The target was a DUF503 domain-containing protein from a Chloroflexota bacterium, possibly a single domain of it: MTVVTVLTVELLIFESASLKDKRSVVRSVLQRTRNKFGVAAAEVDDQDDRTRAKLAFAAISSDSQISHANAQKVIEFLERERLDCQLGEVSTETFSL

The starting binder was an antibody Fv, numbered here sequentially along each chain: VH: EVQLVESGGGLVQPGGSLRLSCAASGFTISSRSMSWVRQAPGKGLEWVATISRNGKYIYYLDSVKGRFTISRDSSKNTLYLQMNSLRAEDTAVYYCAPLIRGAFEYWGQGTLVTVSS VL: DIQMTQSPSSLSASVGDRVTITCKASQNVYNLLAWYQQKPGKAPKTLIYLADILHTGVPSRFSGSGSGTDFTLTISSLQPEDFATYFCLQSDGSTMTFGQGTKVEIK

Predicted starting complex, target first:
Amino acid sequence: MTVVTVLTVELLIFESASLKDKRSVVRSVLQRTRNKFGVAAAEVDDQDDRTRAKLAFAAISSDSQISHANAQKVIEFLERERLDCQLGEVSTETFSL
Amino acid sequence: EVQLVESGGGLVQPGGSLRLSCAASGFTISSRSMSWVRQAPGKGLEWVATISRNGKYIYYLDSVKGRFTISRDSSKNTLYLQMNSLRAEDTAVYYCAPLIRGAFEYWGQGTLVTVSS
Amino acid sequence: DIQMTQSPSSLSASVGDRVTITCKASQNVYNLLAWYQQKPGKAPKTLIYLADILHTGVPSRFSGSGSGTDFTLTISSLQPEDFATYFCLQSDGSTMTFGQGTKVEIK
Repeated sequence: MTVVTVLTVELLIFESASLKDKRSVVRSVLQRTRNKFGVAAAEVDDQDDRTRAKLAFAAISSDSQISHANAQKVIEFLERERLDCQLGEVSTETFSL
Repeated sequence: EVQLVESGGGLVQPGGSLRLSCAASGFTISSRSMSWVRQAPGKGLEWVATISRNGKYIYYLDSVKGRFTISRDSSKNTLYLQMNSLRAEDTAVYYCAPLIRGAFEYWGQGTLVTVSS
Repeated sequence: DIQMTQSPSSLSASVGDRVTITCKASQNVYNLLAWYQQKPGKAPKTLIYLADILHTGVPSRFSGSGSGTDFTLTISSLQPEDFATYFCLQSDGSTMTFGQGTKVEIK
């Protein structure tokens, strides 16, 4: 059984001086979450917005509890992040394939 | 205009205590992660402690953990560092600074702590 | 802990020179690297954050580059006010680590 938990988050990037500034923050978040948690990660909306980003993460497992727990680890990591990214809207959805 | 004013430094004997204060103006202290950074005379910079924007996450340099406590009072817009069990190696100028995007946005003037017999 | 090795520890240069300072991290810190300038008796001043983004009000002769473990601060044409000590800072870990500093002196 293949289970996928998709986590969608809004990041608020305080006092961003430029779109380059925002994109540097987002690149760092995506790279770190991939490396630390082994999730797929992408910016999925608001690419041209200087102060916010919509990100999506996918955790795959044979067990829905494990895939959900991995998505929760990403949420907790983002909450502790010192990059001045505040979490906005957060949603999760789990799919059985 | 952002200003950060550290105070509370002085001469103290080993094993003593001091409380440092950092009064902030020009921004709300709870809108930033806040840190203490120190610099021993003639030496480089050393990060000491950070309190996150929501106050939920607090980090310390290993050598000060258990002896120092970072805190803040949002109603006074002031950051604190309670320093207990002071040692000679804690002698330094102590700066407070807000953290944004992995960097210290502004720095205060610093307050000198001297730990000496 | 993440160690930051900064080089050189000091250098002498003339007004107008191109100056290059490097920092090397003991492990991947991604782009979480900042550069600071400090003059004697003064608090540090932020030059660059996120490896290559100039802090507001910093002259364009300053630039940062690098990612991962190897980072460079460049001053394209040194001015009299640039004689100072420069520090890098990593902020990826639960702790933050400064390099030991590079003193830039008048030749």

The site combined a helical face (target K20, D21, S24, V25, R32) with nearby loops carrying hydrophobic F14 and L83 and charged R82 and D84. All structures and binding changes described here were computed, not observed experimentally.

Light-chain I53K, in CDR-L2, scored far below the starting design, which served as the first parent. The isoleucine had only grazed target K20, D21 and S24, and the variant could not be placed reliably. Repulsion between the new lysine and target K20 was one possible cause.

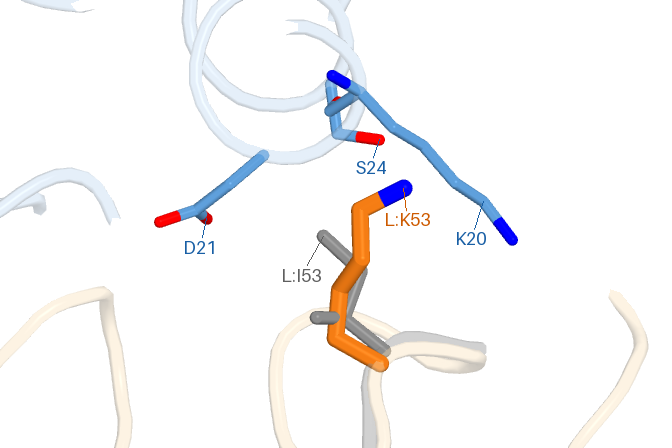
Light-chain I53K laid onto the parent's pose near target K20, D21 and S24, with the old side chain gray, the new one orange and target residues blue. These views use one predicted model apiece and draw its polar contacts as dashes; the text counts only contacts that most of the models share.

Heavy-chain L99R + light-chain L32K was predicted to weaken binding greatly. Heavy-chain L99 had brushed target R82, while light-chain L32 had rested against target R32. No dependable pose emerged. Each substitution put a positive charge near an arginine, which suggested repulsion, although their effects could not be separated.

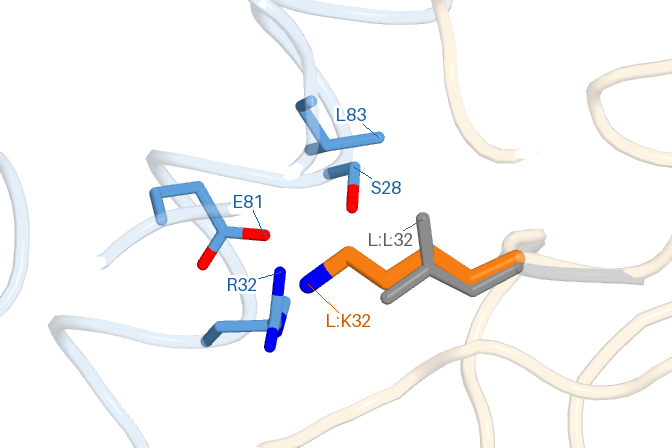
Light-chain L32K laid onto the parent's pose, with target S28, R32, E81 and L83.

With heavy-chain R101Y + light-chain I53W, predicted binding was weaker. Heavy-chain R101, in CDR-H3, had hydrogen-bonded to the backbone of target F14 and E15 and leaned on target V25. The variant's placement was uncertain, so the contacts could not show whether either aromatic ring fitted poorly.

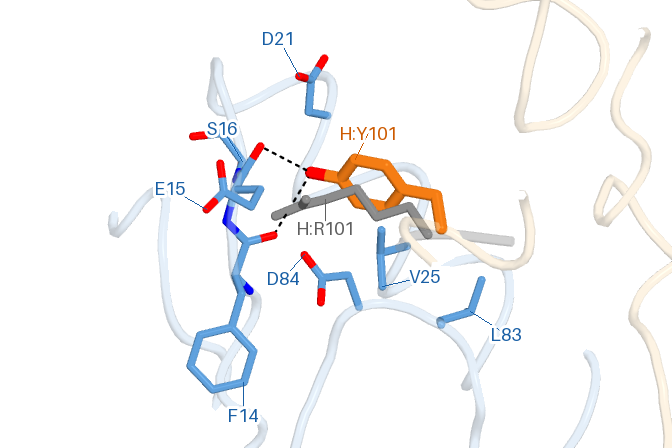
Heavy-chain R101Y with target F14, E15, D21 and V25.

Heavy-chain Y57F + light-chain D52A scored below the parent. Heavy-chain Y57, in CDR-H2, had lain against target E79 and R80, whereas light-chain D52 had no consistent partner. Losing the tyrosine hydroxyl beside charged residues may have mattered, but two substitutions and an unresolved pose left the cause open.

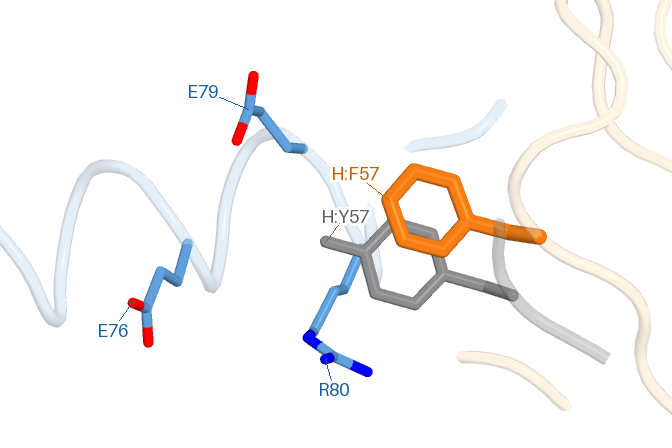
Heavy-chain Y57F beside target E76, E79 and R80.

Heavy-chain I100Y + R101L was predicted to strengthen binding greatly and became the parent. In CDR-H3, I100 had sat against target D84; Y100 instead packed against target F14 and hydrogen-bonded to target D21. L101 gave up the arginine's backbone hydrogen bonds, kept the contact with target V25 and added one with target D21. Elsewhere, light-chain I53 settled against target K20, and heavy-chain E105 no longer lay near the like-charged target E15. The pair plausibly suited a partly hydrophobic patch with a polar edge, offering a ring, a hydroxyl and an aliphatic chain. Neither substitution could take sole credit.

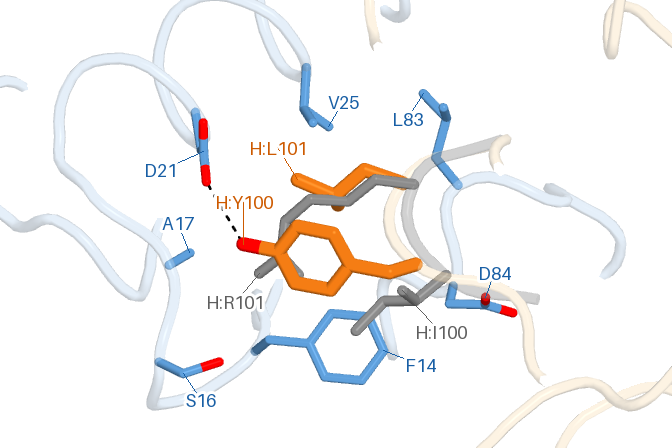
Heavy-chain I100Y + R101L with target F14, D21, V25 and D84.

Heavy-chain L101Q scored far below the new parent. The leucine had nestled against target D21 and V25, and with glutamine no reliable complex was found. Because glutamine is similar in size but polar, this single substitution pointed to a need for hydrophobic packing.

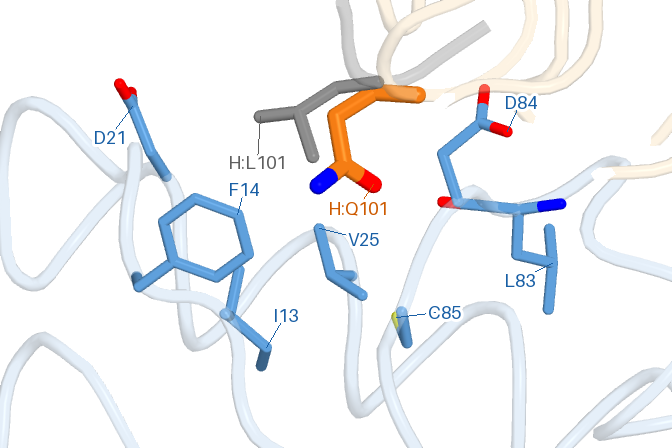
Heavy-chain L101Q among target F14, D21, V25 and L83.

Predicted binding was much weaker for heavy-chain G102V + light-chain D92Y. The binder adopted a different pose, in which light-chain Y92 met target L12 in place of the aspartate's salt bridge to target R32. Heavy-chain G102 had skimmed target R82 and L83, but valine made no lasting contact. The lost charge pair, added bulk in CDR-H3, or both could have displaced the binder.

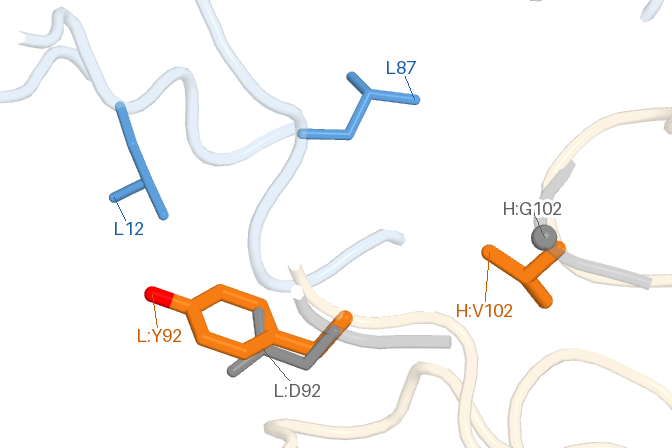
Heavy-chain G102V + light-chain D92Y, with the parent laid onto the variant's pose near target L12 and L87.

Heavy-chain Y57L + light-chain S94D scored about level with the parent and was not kept. Heavy-chain L57 still touched target R80 but lacked the tyrosine's hydrogen bond and packing with target E79. Light-chain position 94 lost its backbone hydrogen bond to target R82. The salt bridge from heavy-chain K56 to target E79 and the bond from light-chain N31 to the target S24 backbone also disappeared, while heavy-chain Y100 gained packing against target D21. The contacts did not explain why these losses cost so little.

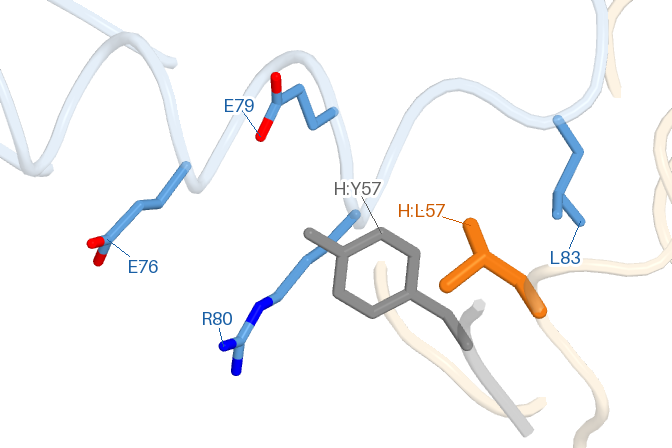
Heavy-chain Y57L with target E76, E79, R80 and L83.

Light-chain Y30R + T95R was predicted to weaken binding sharply. Y30, in CDR-L1, had lain across target Q31, R32 and N35, hydrogen-bonding to the last, and T95 had just reached target R82. The variant had no trustworthy pose. Removing a broad aromatic contact and adding positive charge near target arginines were both plausible penalties.

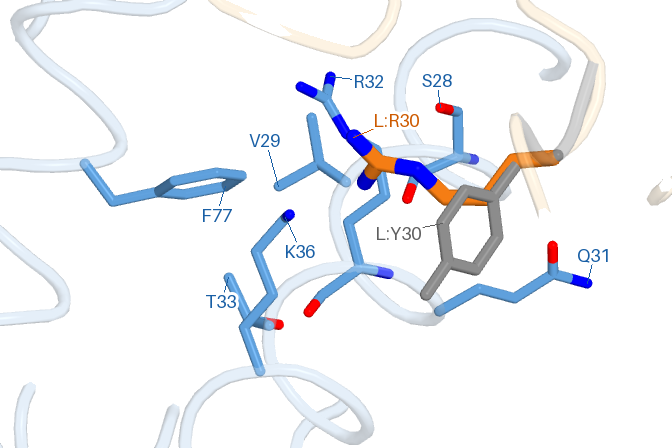
Light-chain Y30R laid onto the parent's pose near target S28, Q31, R32 and K36.

Heavy-chain Y100E + L101R scored far below the parent. E100 lost the tyrosine's contacts with target F14 and D21 and sat against the like-charged target D84. R101 exchanged packing against target D21 and V25 for a hydrogen bond to target S16 and contacts with target D84, including a salt bridge. These polar interactions apparently could not offset the lost packing and the pairing of two acids.

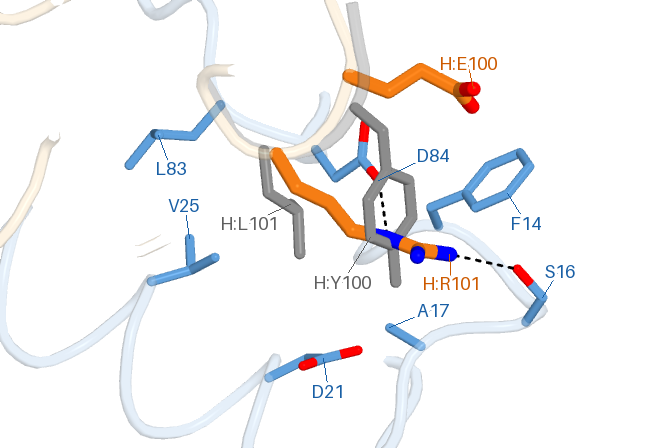
Heavy-chain Y100E + L101R with target F14, S16, D21, V25 and D84.

For light-chain I53Q, predicted binding was weaker. Glutamine lay against target K20, as isoleucine had, but CDR-H3 changed. Heavy-chain Y100 traded its hydrogen bond with target D21 for one to the target F14 backbone, and heavy-chain L101 left target V25. The isoleucine may therefore have helped indirectly, by keeping that loop seated.

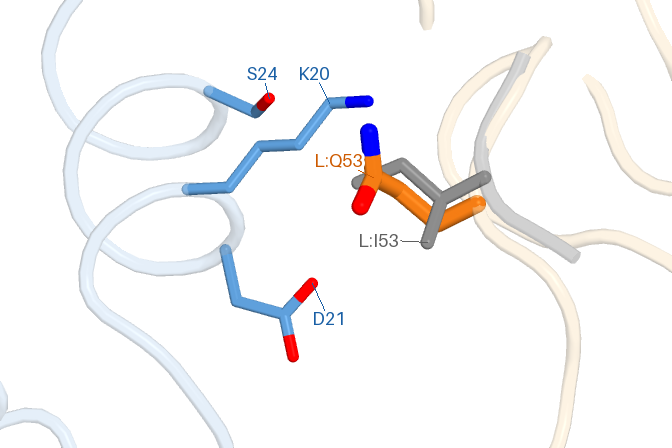
Light-chain I53Q beside target K20, D21 and S24.

Light-chain D92E scored above the parent and was carried forward. The CDR-L3 aspartate had formed a salt bridge with target R32, whereas glutamate bridged both target R32 and K36. Its extra methylene probably let the same charge reach basic residues one helical turn apart. Heavy-chain S33 also gained a backbone hydrogen bond to target D84.

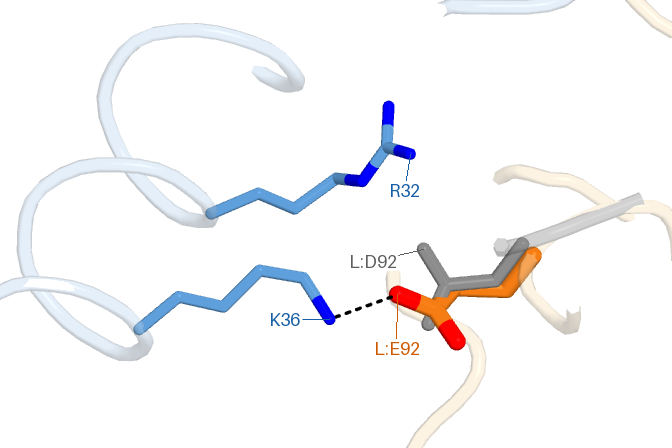
Light-chain D92E with target R32 and K36.

Heavy-chain R32I + light-chain I53K was predicted to weaken binding considerably. Heavy-chain R32, in CDR-H1, had packed against target F14, while its replacement only grazed target D84. Light-chain K53 hydrogen-bonded to target S24 instead of resting on target K20. Heavy-chain S33, Y100 and L101 lost their respective contacts with target D84, D21 and V25. Given its earlier result alone, the lysine probably contributed.

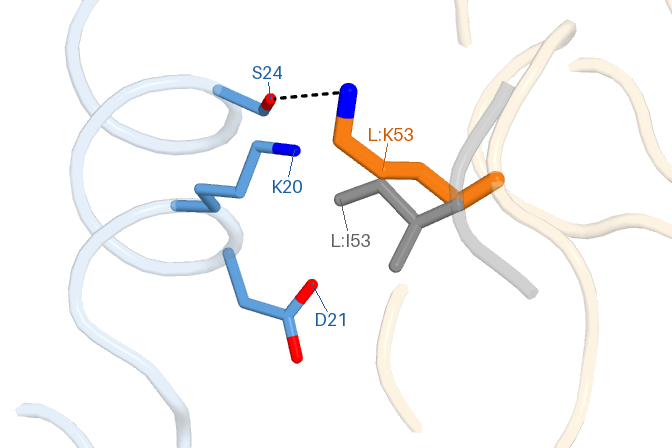
Light-chain I53K with target K20, D21 and S24.

Light-chain L50I scored below the parent. Both side chains met target S24 from CDR-L2, so the contacts did not account for the difference. Branching closer to the backbone may have made isoleucine a poorer fit.

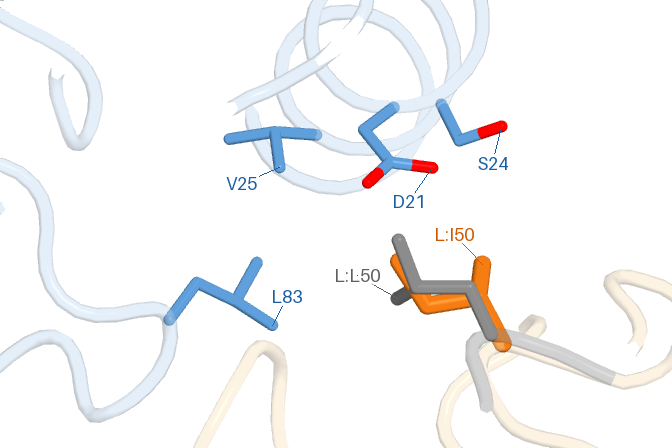
Light-chain L50I near target D21, S24, V25 and L83.

Predicted binding was stronger with heavy-chain L99G + light-chain S94D, and both substitutions were kept. Heavy-chain position 99 stayed peripheral, brushing target F14 and D84 rather than R82 and D84. Light-chain D94 retained the serine's backbone hydrogen bond to target R82, while heavy-chain R53 lost its bond to the target D84 backbone. No new contact clearly explained the gain. Glycine may have relaxed CDR-H3, or aspartate may have complemented the nearby arginine, but neither was tested alone.

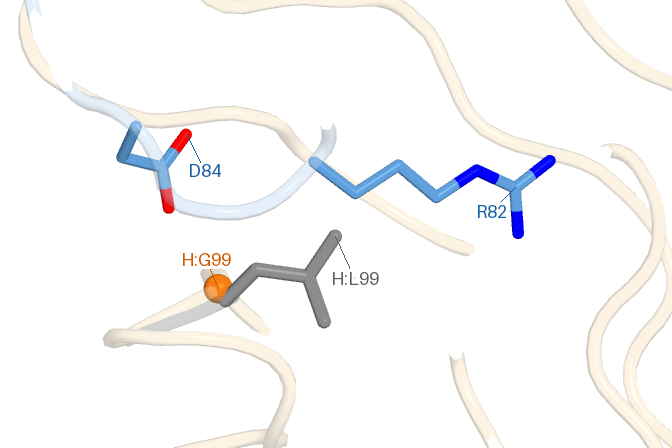
Heavy-chain L99G with target R82 and D84.

That variant was the best overall, scoring far above the start with a confidently predicted interface. It carried heavy-chain L99G + I100Y + R101L and light-chain D92E + S94D: VH: EVQLVESGGGLVQPGGSLRLSCAASGFTISSRSMSWVRQAPGKGLEWVATISRNGKYIYYLDSVKGRFTISRDSSKNTLYLQMNSLRAEDTAVYYCAPGYLGAFEYWGQGTLVTVSS VL: DIQMTQSPSSLSASVGDRVTITCKASQNVYNLLAWYQQKPGKAPKTLIYLADILHTGVPSRFSGSGSGTDFTLTISSLQPEDFATYFCLQSEGDTMTFGQGTKVEIK

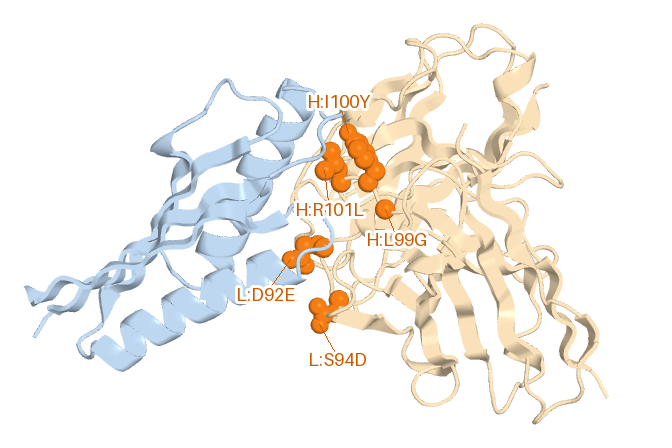
The final complex, with the target pale blue, the binder pale orange and side chains that differ from the start as orange spheres.

The predictions favored an aromatic hydrogen-bond donor at heavy-chain 100 and an aliphatic side chain at heavy-chain 101, together covering target F14, D21 and V25. They also favored an acid at light-chain 92 long enough to reach target R32 and K36, isoleucine at light-chain 53 against target K20, and leucine at light-chain 50 against target S24. Light-chain Y30 and L32 supplied packing around target R32, although neither was varied alone. Glycine at heavy-chain 99 and aspartate at light-chain 94 were supported only as a pair.

The predictions argued against adding positive charge near target K20, R32 or R82, placing an acid against target D84, or making heavy-chain 101 or light-chain 53 polar. Overall, they rewarded hydrophobic coverage around target F14 and V25 and negative charge facing the basic stretch of helix, while new polar contacts gained at the expense of that packing came with weaker predicted binding.